A minibinder against a Collinsella antitoxin

A tyrosine in a glycine-containing loop marks this site on the target, an antitoxin from Collinsella. Beside the loop, helices present several arginines and another tyrosine. All structures and binding effects described here are computed, not measured.

Target sequence, possibly one domain of the protein: MREFDADGLLVCRYQASIFERSLIKTECGSAVFIRRFMNSDVAAHLDMSTFANEATAPDEAFDLIDKQYGPSTYGSERYSADELYWMGYLYRYWAYVYGTRSSNIYKKIGARDLRTLYPAYHTLDPAQAIERIAEARGFSLAPLTLDEQVELLRRIRAKHARRRIA

Starting binder: NLAGLSKEELFLLVMKIIHPLFKAYLEARKAASGGAITDEEVDEEEEDFEAIRDEEFLELKAQ

Predicted complex (target, then binder):
Amino acid sequence: MREFDADGLLVCRYQASIFERSLIKTECGSAVFIRRFMNSDVAAHLDMSTFANEATAPDEAFDLIDKQYGPSTYGSERYSADELYWMGYLYRYWAYVYGTRSSNIYKKIGARDLRTLYPAYHTLDPAQAIERIAEARGFSLAPLTLDEQVELLRRIRAKHARRRIA
Amino acid sequence: NLAGLSKEELFLLVMKIIHPLFKAYLEARKAASGGAITDEEVDEEEEDFEAIRDEEFLELKAQ
């Protein structure tokens, strides 16, 4: 578990502002944007960096996502700015403090399910919110060791290779 | 050969044509359901379709 410091706060606010700004910068539903973001190269870079992305303008993130996936107008449901800010903040806090990849966090709780928690959870400290989510959904918050992360990546690559061949 | 479109550009163009047809199908199902299918369920089906499109697009780019 990593100490939440000034760098953690900056990256959480950065991701929260990207989520909030998706209402202006994208034409797809908010769930589509969040799924793309949490599985994107942008989020993966933030998972591995402490502060490097503070030098990147938030609008560049939208261009990189569109380059990765192509633009989308799918889905019509748009979340509120407050919901999006909170969701972006919470997802990044989780990745930062617990050392977990954004794509794995998204698999544990996706955008639609997380949004339903906003009314009751948005006033909690982020750590309390995440602990309650893990308890309610029955998963561990313990971060993987480096050796465990390497072994997991090898298993994932092997599964994807077999699926393409089979 | 369509004006020099790359395979990626052609894929996105085809999907741009398919999307409104799929959306019209989902809306017709909702209208026929007598309220059993909600707007949220239509959005979820559309989002699932988009997730499949994204996976196919990433596979195409990796070739």
């Amino acid at each position: 578990m990593r100490e939440f410091d000034a760098d953690g706060l900056l990256v959480c606010r950065y991701q929260a502002s990207i989520f909030e700004r998706s209402l202006i910068k994208t034409e797809c539903g908010s769930a589509v944007f969040i799924r793309r973001f949490m599985n994107s190269d942008v989020a993966a870079h933030l998972d591995m960096s402490t502060f490097a992305n503070e030098a990147t303008a938030p609008d560049e993130a939208f261009d990189l996502i569109d380059k990765q996936y192509g633009p989308s107008t799918y889905g019509s449901e748009r979340y509120s700015a407050d919901e999006l800010y909170w969701m972006g903040y919470l997802y990044r806090y989780w990745a930062y403090v617990y050392g977990t990849r954004s794509s794995n966090i998204y698999k544990k709780i996706g955008a639609r399910d997380l949004r339903t928690l906003y009314p009751a959870y948005h006033t909690l400290d982020p750590a309390q919110a995440i602990e309650r989510i893990a308890e309610a959904r029955g998963f561990s918050l313990a971060p993987l060791t480096l050796d465990e992360q390497v072994e997991l990546l090898r298993r994932i690559r092997a599964k994807h290779a077999r699926r393409r061949i089979a | 050969n369509l004006a020099g479109l790359s395979k990626e550009e052609l894929f996105l163009l085809v999907m741009k044509i398919i999307h409104p047809l799929f959306k019209a199908y989902l809306e017709a199902r909702k209208a026929a359901s007598g309220g059993a299918i909600t707007d949220e369920e239509v959005d979820e089906e559309e989002e699932d379709f988009e997730a499949i499109r994204d996976e196919e697009f990433l596979e195409l780019k990796a070739q």

The loop tyrosine is target Tyr74, and binder His19, Glu46, Phe49, Glu50 and Arg53 gather around it. The binder's second helix supplies most of the interface, including salt bridges to target Arg35, Arg36 and Arg112. Each variant is made from, and compared with, the working design, meaning the best so far.

1. The binder bearing tyrosine in place of Asp43, leucine in place of Phe49 and tyrosine in place of Arg53 is predicted to stick far worse than the starting design. No reliable pose emerges. Phe49 and Arg53 ordinarily lie against target Tyr74, while Asp43 hydrogen-bonds to target Ser76 and Glu77, so the replacements may jointly loosen the grip on the loop.

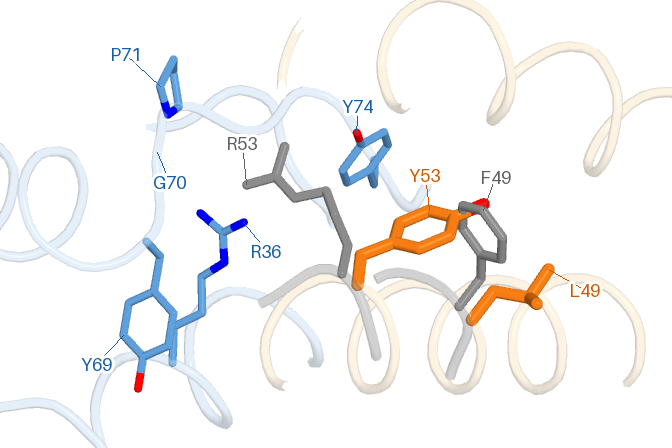
Tyrosine for Arg53 and leucine for Phe49 near target Arg36 and Tyr74, with old side chains gray, new ones orange and target residues blue. In every panel, a dashed line is a polar contact in that particular model; the description keeps to bonds found in a majority of the models.

2. With glutamate in place of Asp54, the binder is expected to bind less strongly. The longer acid keeps the salt bridges to target Arg35 and Arg36 and the contact with Tyr69, and adds packing against Arg36. However, binder Glu50 loses touch with target Val32, and binder Arg53 with Tyr74. Accommodating the extra methylene may shift these neighbors.

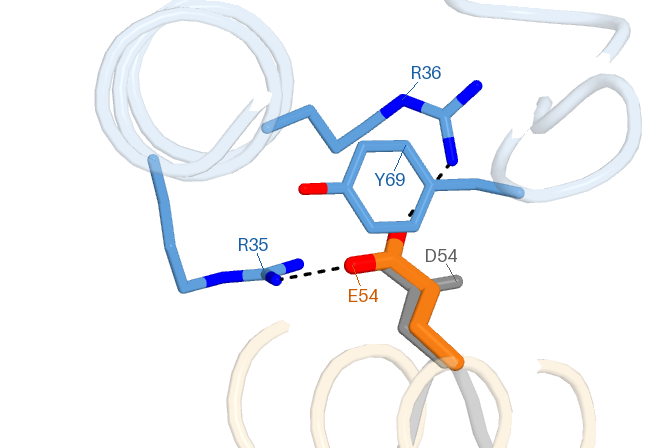
Glutamate for Asp54 beside target Arg35, Arg36 and Tyr69.

3. In the variant with leucine in place of Glu46, asparagine in place of Glu50 and leucine in place of Phe57, the modelled hold is far weaker. Its placement is uncertain. The replacements remove an acid that hydrogen-bonds to the target's Gly75 backbone, another that pairs with Arg36, and a ring that rests on Tyr69. Any of these losses could matter.

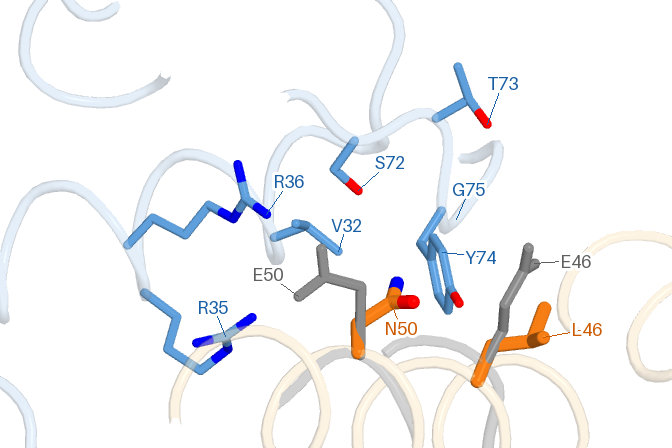
Asparagine for Glu50 and leucine for Glu46, overlaid on the earlier pose near target Arg36, Tyr74 and Gly75.

4. Aspartate in place of Glu47, serine in place of Asp48 and glutamine in place of Leu58 make predicted binding far better. Asp47 keeps the salt bridge to target Arg112 and adds one to Arg35. Gln58 preserves packing on target Gln68 and Tyr69 while hydrogen-bonding to Gln68. Position 48 has no steady target contact before or after. Binder Asp43 also gains a salt bridge to Arg112, though it loses a hydrogen bond to Ser76. Better polar pairing plausibly explains the gain, but no single replacement can be credited. All three enter the working design.

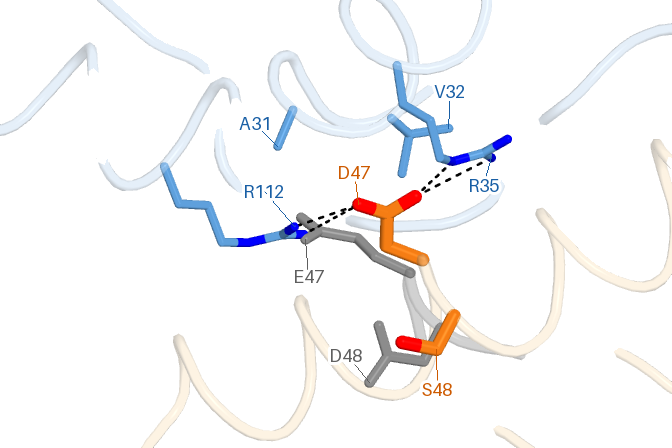
Aspartate for Glu47 and serine for Asp48, with target Val32, Arg35 and Arg112.

5. A binder carrying aspartate in place of both Glu44 and Glu46, plus arginine in place of Ala51, is computed to stick far worse than the working design. It finds no dependable pose. Ala51 lies against target Arg35, so an arginine there could bring crowding and repulsion. The shortened acids might also alter contacts with target Arg112 and the loop, and these effects cannot be separated here.

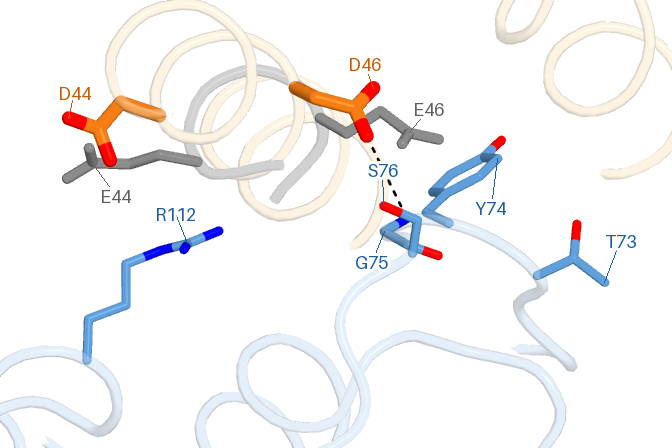
Aspartates for Glu46 and Glu44 near target Tyr74, Gly75 and Arg112.

6. If the binder takes glutamate in place of Asp47, lysine in place of Glu50 and tryptophan in place of Lys61, it is predicted to bind much less strongly. The new contacts are unresolved. Glu50 pairs with target Arg35 and Arg36 in the working design, making charge reversal a likely liability. Tryptophan also removes the amine that can hydrogen-bond to the target backbone at Lys67 and Gln68.

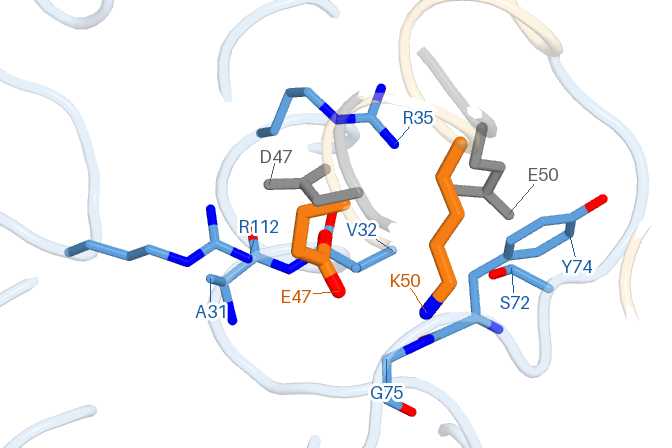
Lysine for Glu50 and glutamate for Asp47, overlaid on the earlier pose near target Arg35, Tyr74 and Arg112.

7. With methionine in place of Phe57, the binder's computed hold is about unchanged. Methionine keeps the contact with target Tyr69 but gives up Gln68, which binder Lys61 now rests against. A flexible hydrophobic side chain apparently serves about as well as the ring. The working design retains Phe57.

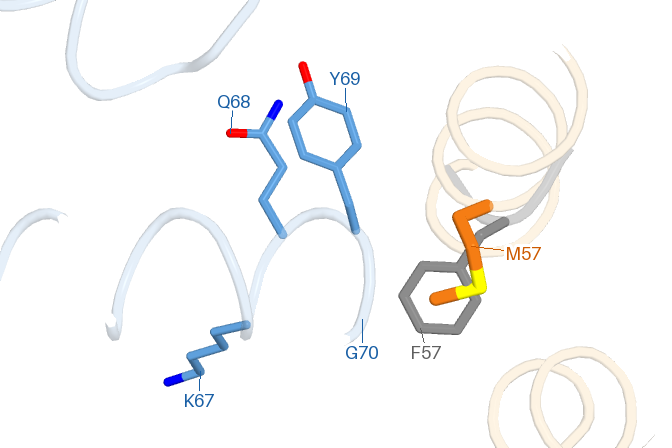
Methionine for Phe57 beside target Gln68 and Tyr69.

8. Leucine in place of Lys23, arginine in place of Glu46 and valine in place of Arg53 make modelled binding far worse. No trustworthy arrangement results. Lys23 only grazes target Ser76, whereas Glu46 and Arg53 both touch Tyr74 and hydrogen-bond to the loop backbone. Those two positions are the likelier sources of the loss, though neither is tested alone here.

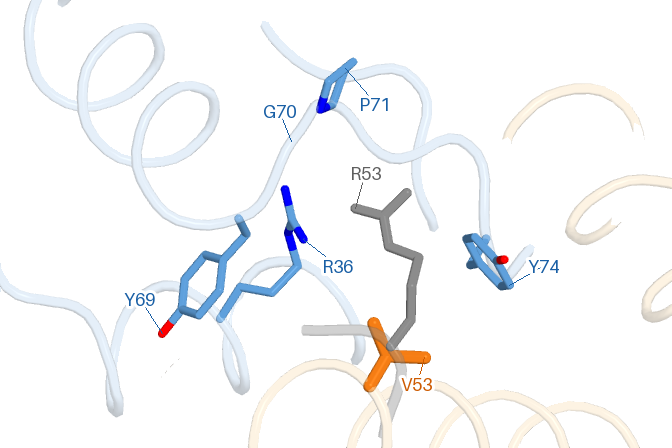
Valine for Arg53, overlaid on the earlier pose near target Arg36, Pro71 and Tyr74.

9. The binder bearing leucine in place of Phe49, glutamine in place of Glu50 and valine in place of Phe57 is expected to stick far worse. It cannot be placed with confidence. Glutamine has roughly glutamate's shape but no charge to offer target Arg35 and Arg36, and the smaller hydrophobic residues present less surface to Tyr74 and Tyr69. Charge pairing and packing may suffer together.

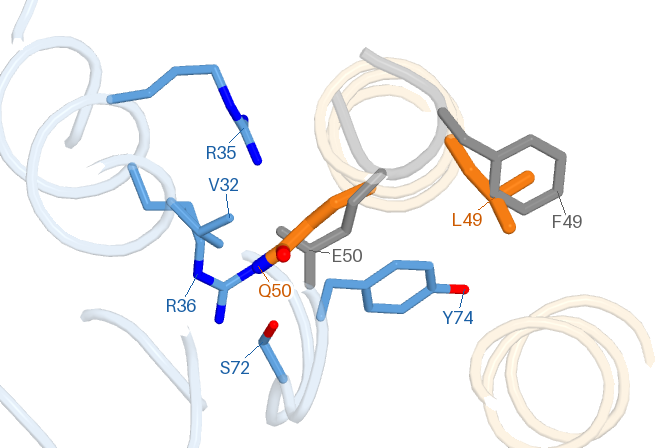
Glutamine for Glu50 and leucine for Phe49, overlaid on the earlier pose near target Arg35, Arg36 and Tyr74.

10. Given valine in place of Glu46, the binder is predicted to bind much less strongly. Valine merely brushes target Gly75, losing the backbone hydrogen bond and the packing on Tyr74. Binder Asp43 also loses its bonds to the backbone of target Ser76 and Glu77, and binder His19 parts from Thr73. This suggests that a hydrogen-bond acceptor at position 46 helps seat the whole loop.

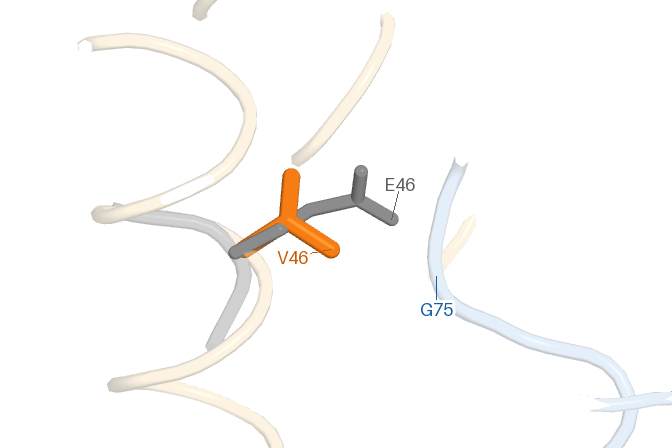
Valine for Glu46 near target Gly75, with the old binder overlaid on the new pose.

11. In the variant with proline in place of Glu46, the modelled hold is far weaker. No settled pose is available to inspect. Proline lacks the carboxylate that can accept a hydrogen bond from target Gly75, and it may also distort the binder's main contact helix.

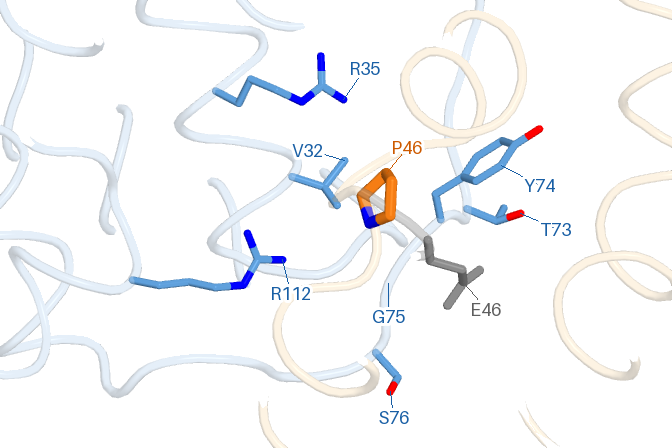
Proline for Glu46, overlaid on the earlier pose near target Tyr74, Gly75 and Ser76.

12. Lysine in place of Arg53 makes predicted binding better. Lysine still lies against target Tyr74 and near the like-charged Arg36, but gives up arginine's hydrogen bonds to the backbone of Tyr69, Gly70 and Pro71. Binder Gln58 switches its hydrogen bond from the side chain of target Gln68 to its backbone. These contacts do not readily explain the gain. Lys53 joins the working design.

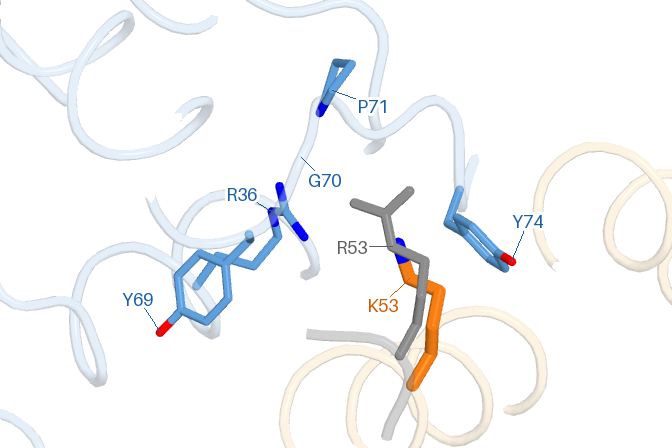
Lysine for Arg53 among target Arg36, Tyr69, Gly70, Pro71 and Tyr74.

13. A binder with glutamate in place of Asp47, serine in place of Asp54 and lysine in place of Glu55 is computed to stick worse than the working design. Glu47 keeps the bridge to target Arg112 and reaches Ala31 and Tyr106, but no longer pairs with Arg35. Ser54 offers a hydrogen bond to Arg36 where aspartate bridges both Arg35 and Arg36. Position 55 still makes no steady contact. The lost charge pairing probably outweighs the new contacts.

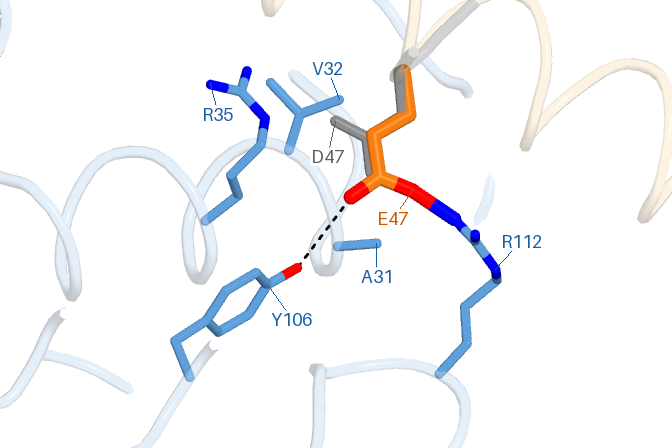
Glutamate for Asp47 among target Ala31, Arg35, Tyr106 and Arg112.

14. If tyrosine is put in place of each of Glu40, Asp54 and Gln58, the binder is expected to bind much less strongly. Its pose is undetermined. Glu40 has only marginal contact with target Glu77, but Asp54 pairs with Arg35 and Arg36, and Gln58 fits against Gln68 and Tyr69. Bulky neutral rings may crowd this patch while depriving it of an acid.

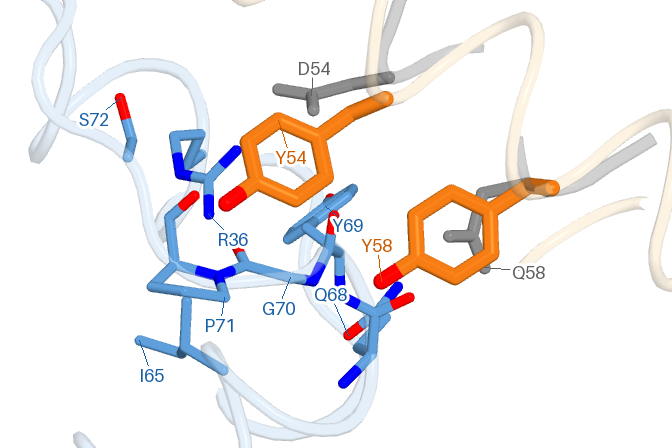
Tyrosines for Asp54 and Gln58, overlaid on the earlier pose near target Arg36, Gln68 and Tyr69.

15. With aspartate in place of Glu46, the predicted hold is essentially unchanged. The shorter acid still touches target Tyr74 and hydrogen-bonds to the Gly75 backbone, suggesting that the carboxylate matters more than its reach. This also points toward the other replacements in variant 5, although the working design has since changed. Glu46 stays.

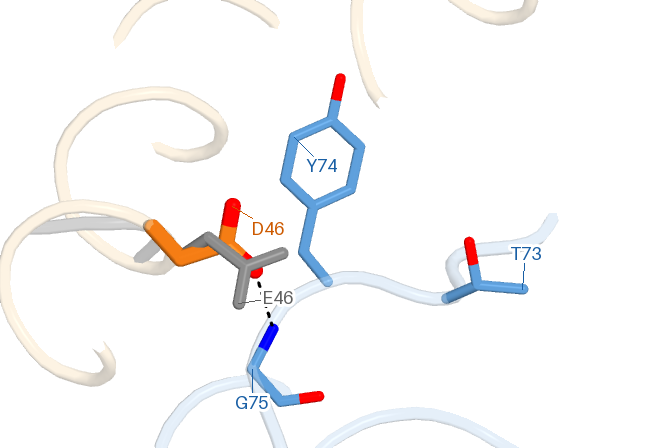
Aspartate for Glu46 beside target Thr73, Tyr74 and Gly75.

16. Proline in place of Glu55 makes computed binding far worse. No convincing pose is found, even though Glu55 has no steady target contact to lose. Proline cannot donate a helical backbone hydrogen bond, so it probably disrupts the stretch that presents binder Asp54, Phe57 and Gln58.

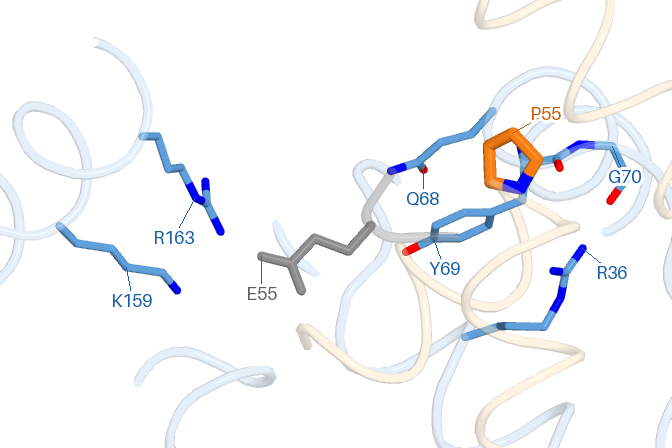
Proline for Glu55, overlaid on the earlier pose with target Arg36, Gln68 and Tyr69.

17. The binder bearing phenylalanine in place of both His19 and Glu46, plus arginine in place of Glu40, is predicted to stick far worse. Arg40 gains a salt bridge to target Asp113, but position 19 loses steady contact with Tyr74. Phe46 touches Tyr74 without bonding to Gly75, and binder Asp43 loses its hydrogen bonds to the loop backbone. The resemblance to variant 10 suggests a poorly seated loop again.

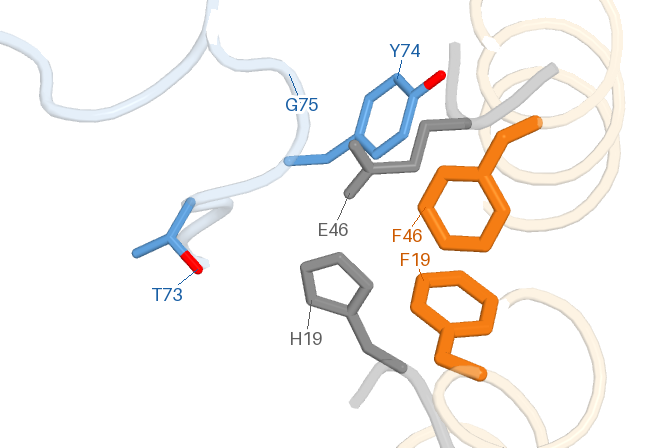
Phenylalanines for Glu46 and His19 near target Thr73, Tyr74 and Gly75.

18. With phenylalanine in place of His19 as the only replacement, the binder is expected to bind much less strongly. The new ring still meets target Tyr74, though binder Lys53 no longer does. That small contact change hardly accounts for so large a loss. Histidine's smaller, polar ring may fit better beside the tyrosine.

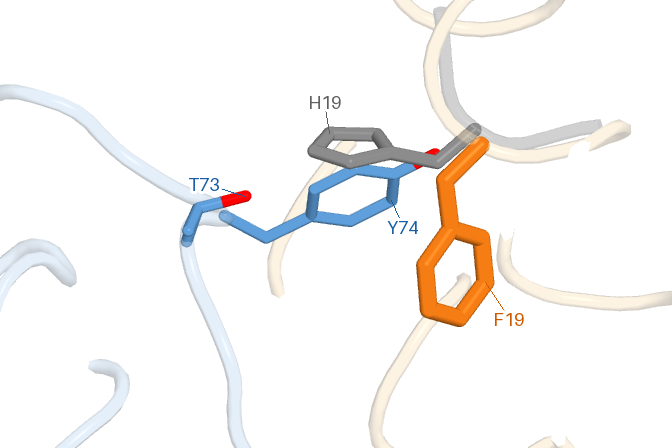
Phenylalanine for His19 beside target Thr73 and Tyr74.

The best design overall is variant 12, which carries Asp47, Ser48, Lys53 and Gln58. It is predicted to bind far better than the start, and its interface is modelled with confidence.

Final binder: NLAGLSKEELFLLVMKIIHPLFKAYLEARKAASGGAITDEEVDEEEDSFEAIKDEEFQELKAQ

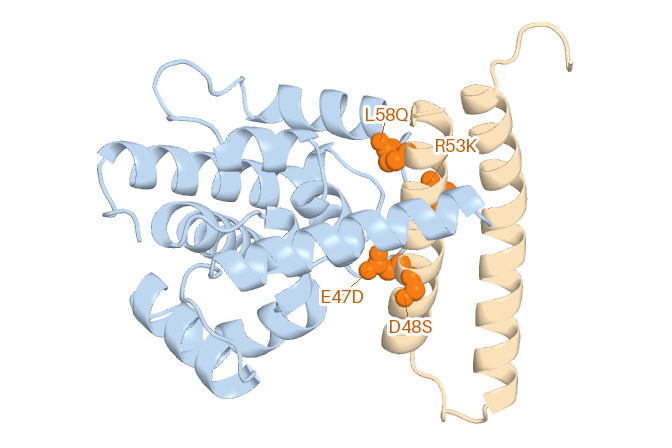
The whole final complex, with the target pale blue, the binder pale orange and side chains that differ from the start as orange spheres.

The predictions favor an unbroken helix with an acidic face toward target Arg35, Arg36 and Arg112. Binder Asp43, Asp47, Glu50 and Asp54 supply the salt bridges. Aspartate is preferred to glutamate at 54 and may be at 47, where it also pairs with Arg35, though that replacement is never tested alone.

At the target's Tyr74 loop, the models favor histidine at binder position 19, either acid at 46 to bond with the Gly75 backbone, and lysine over arginine at 53. Binder Phe49 completes the packing, but its separate importance is unknown. Near target Gln68 and Tyr69, binder position 57 accepts phenylalanine or methionine, while Gln58 and Lys61 provide hydrogen bonds to the target backbone.

The predictions argue most directly against proline in the contact helix, even at a position that does not touch the target, and against valine at 46 and phenylalanine at 19. More tentatively, because the evidence comes from combined replacements, they disfavor removing the acids at 50 and 54, adding positive charge at 50 or 51, and putting tyrosines in place of the polar interface residues.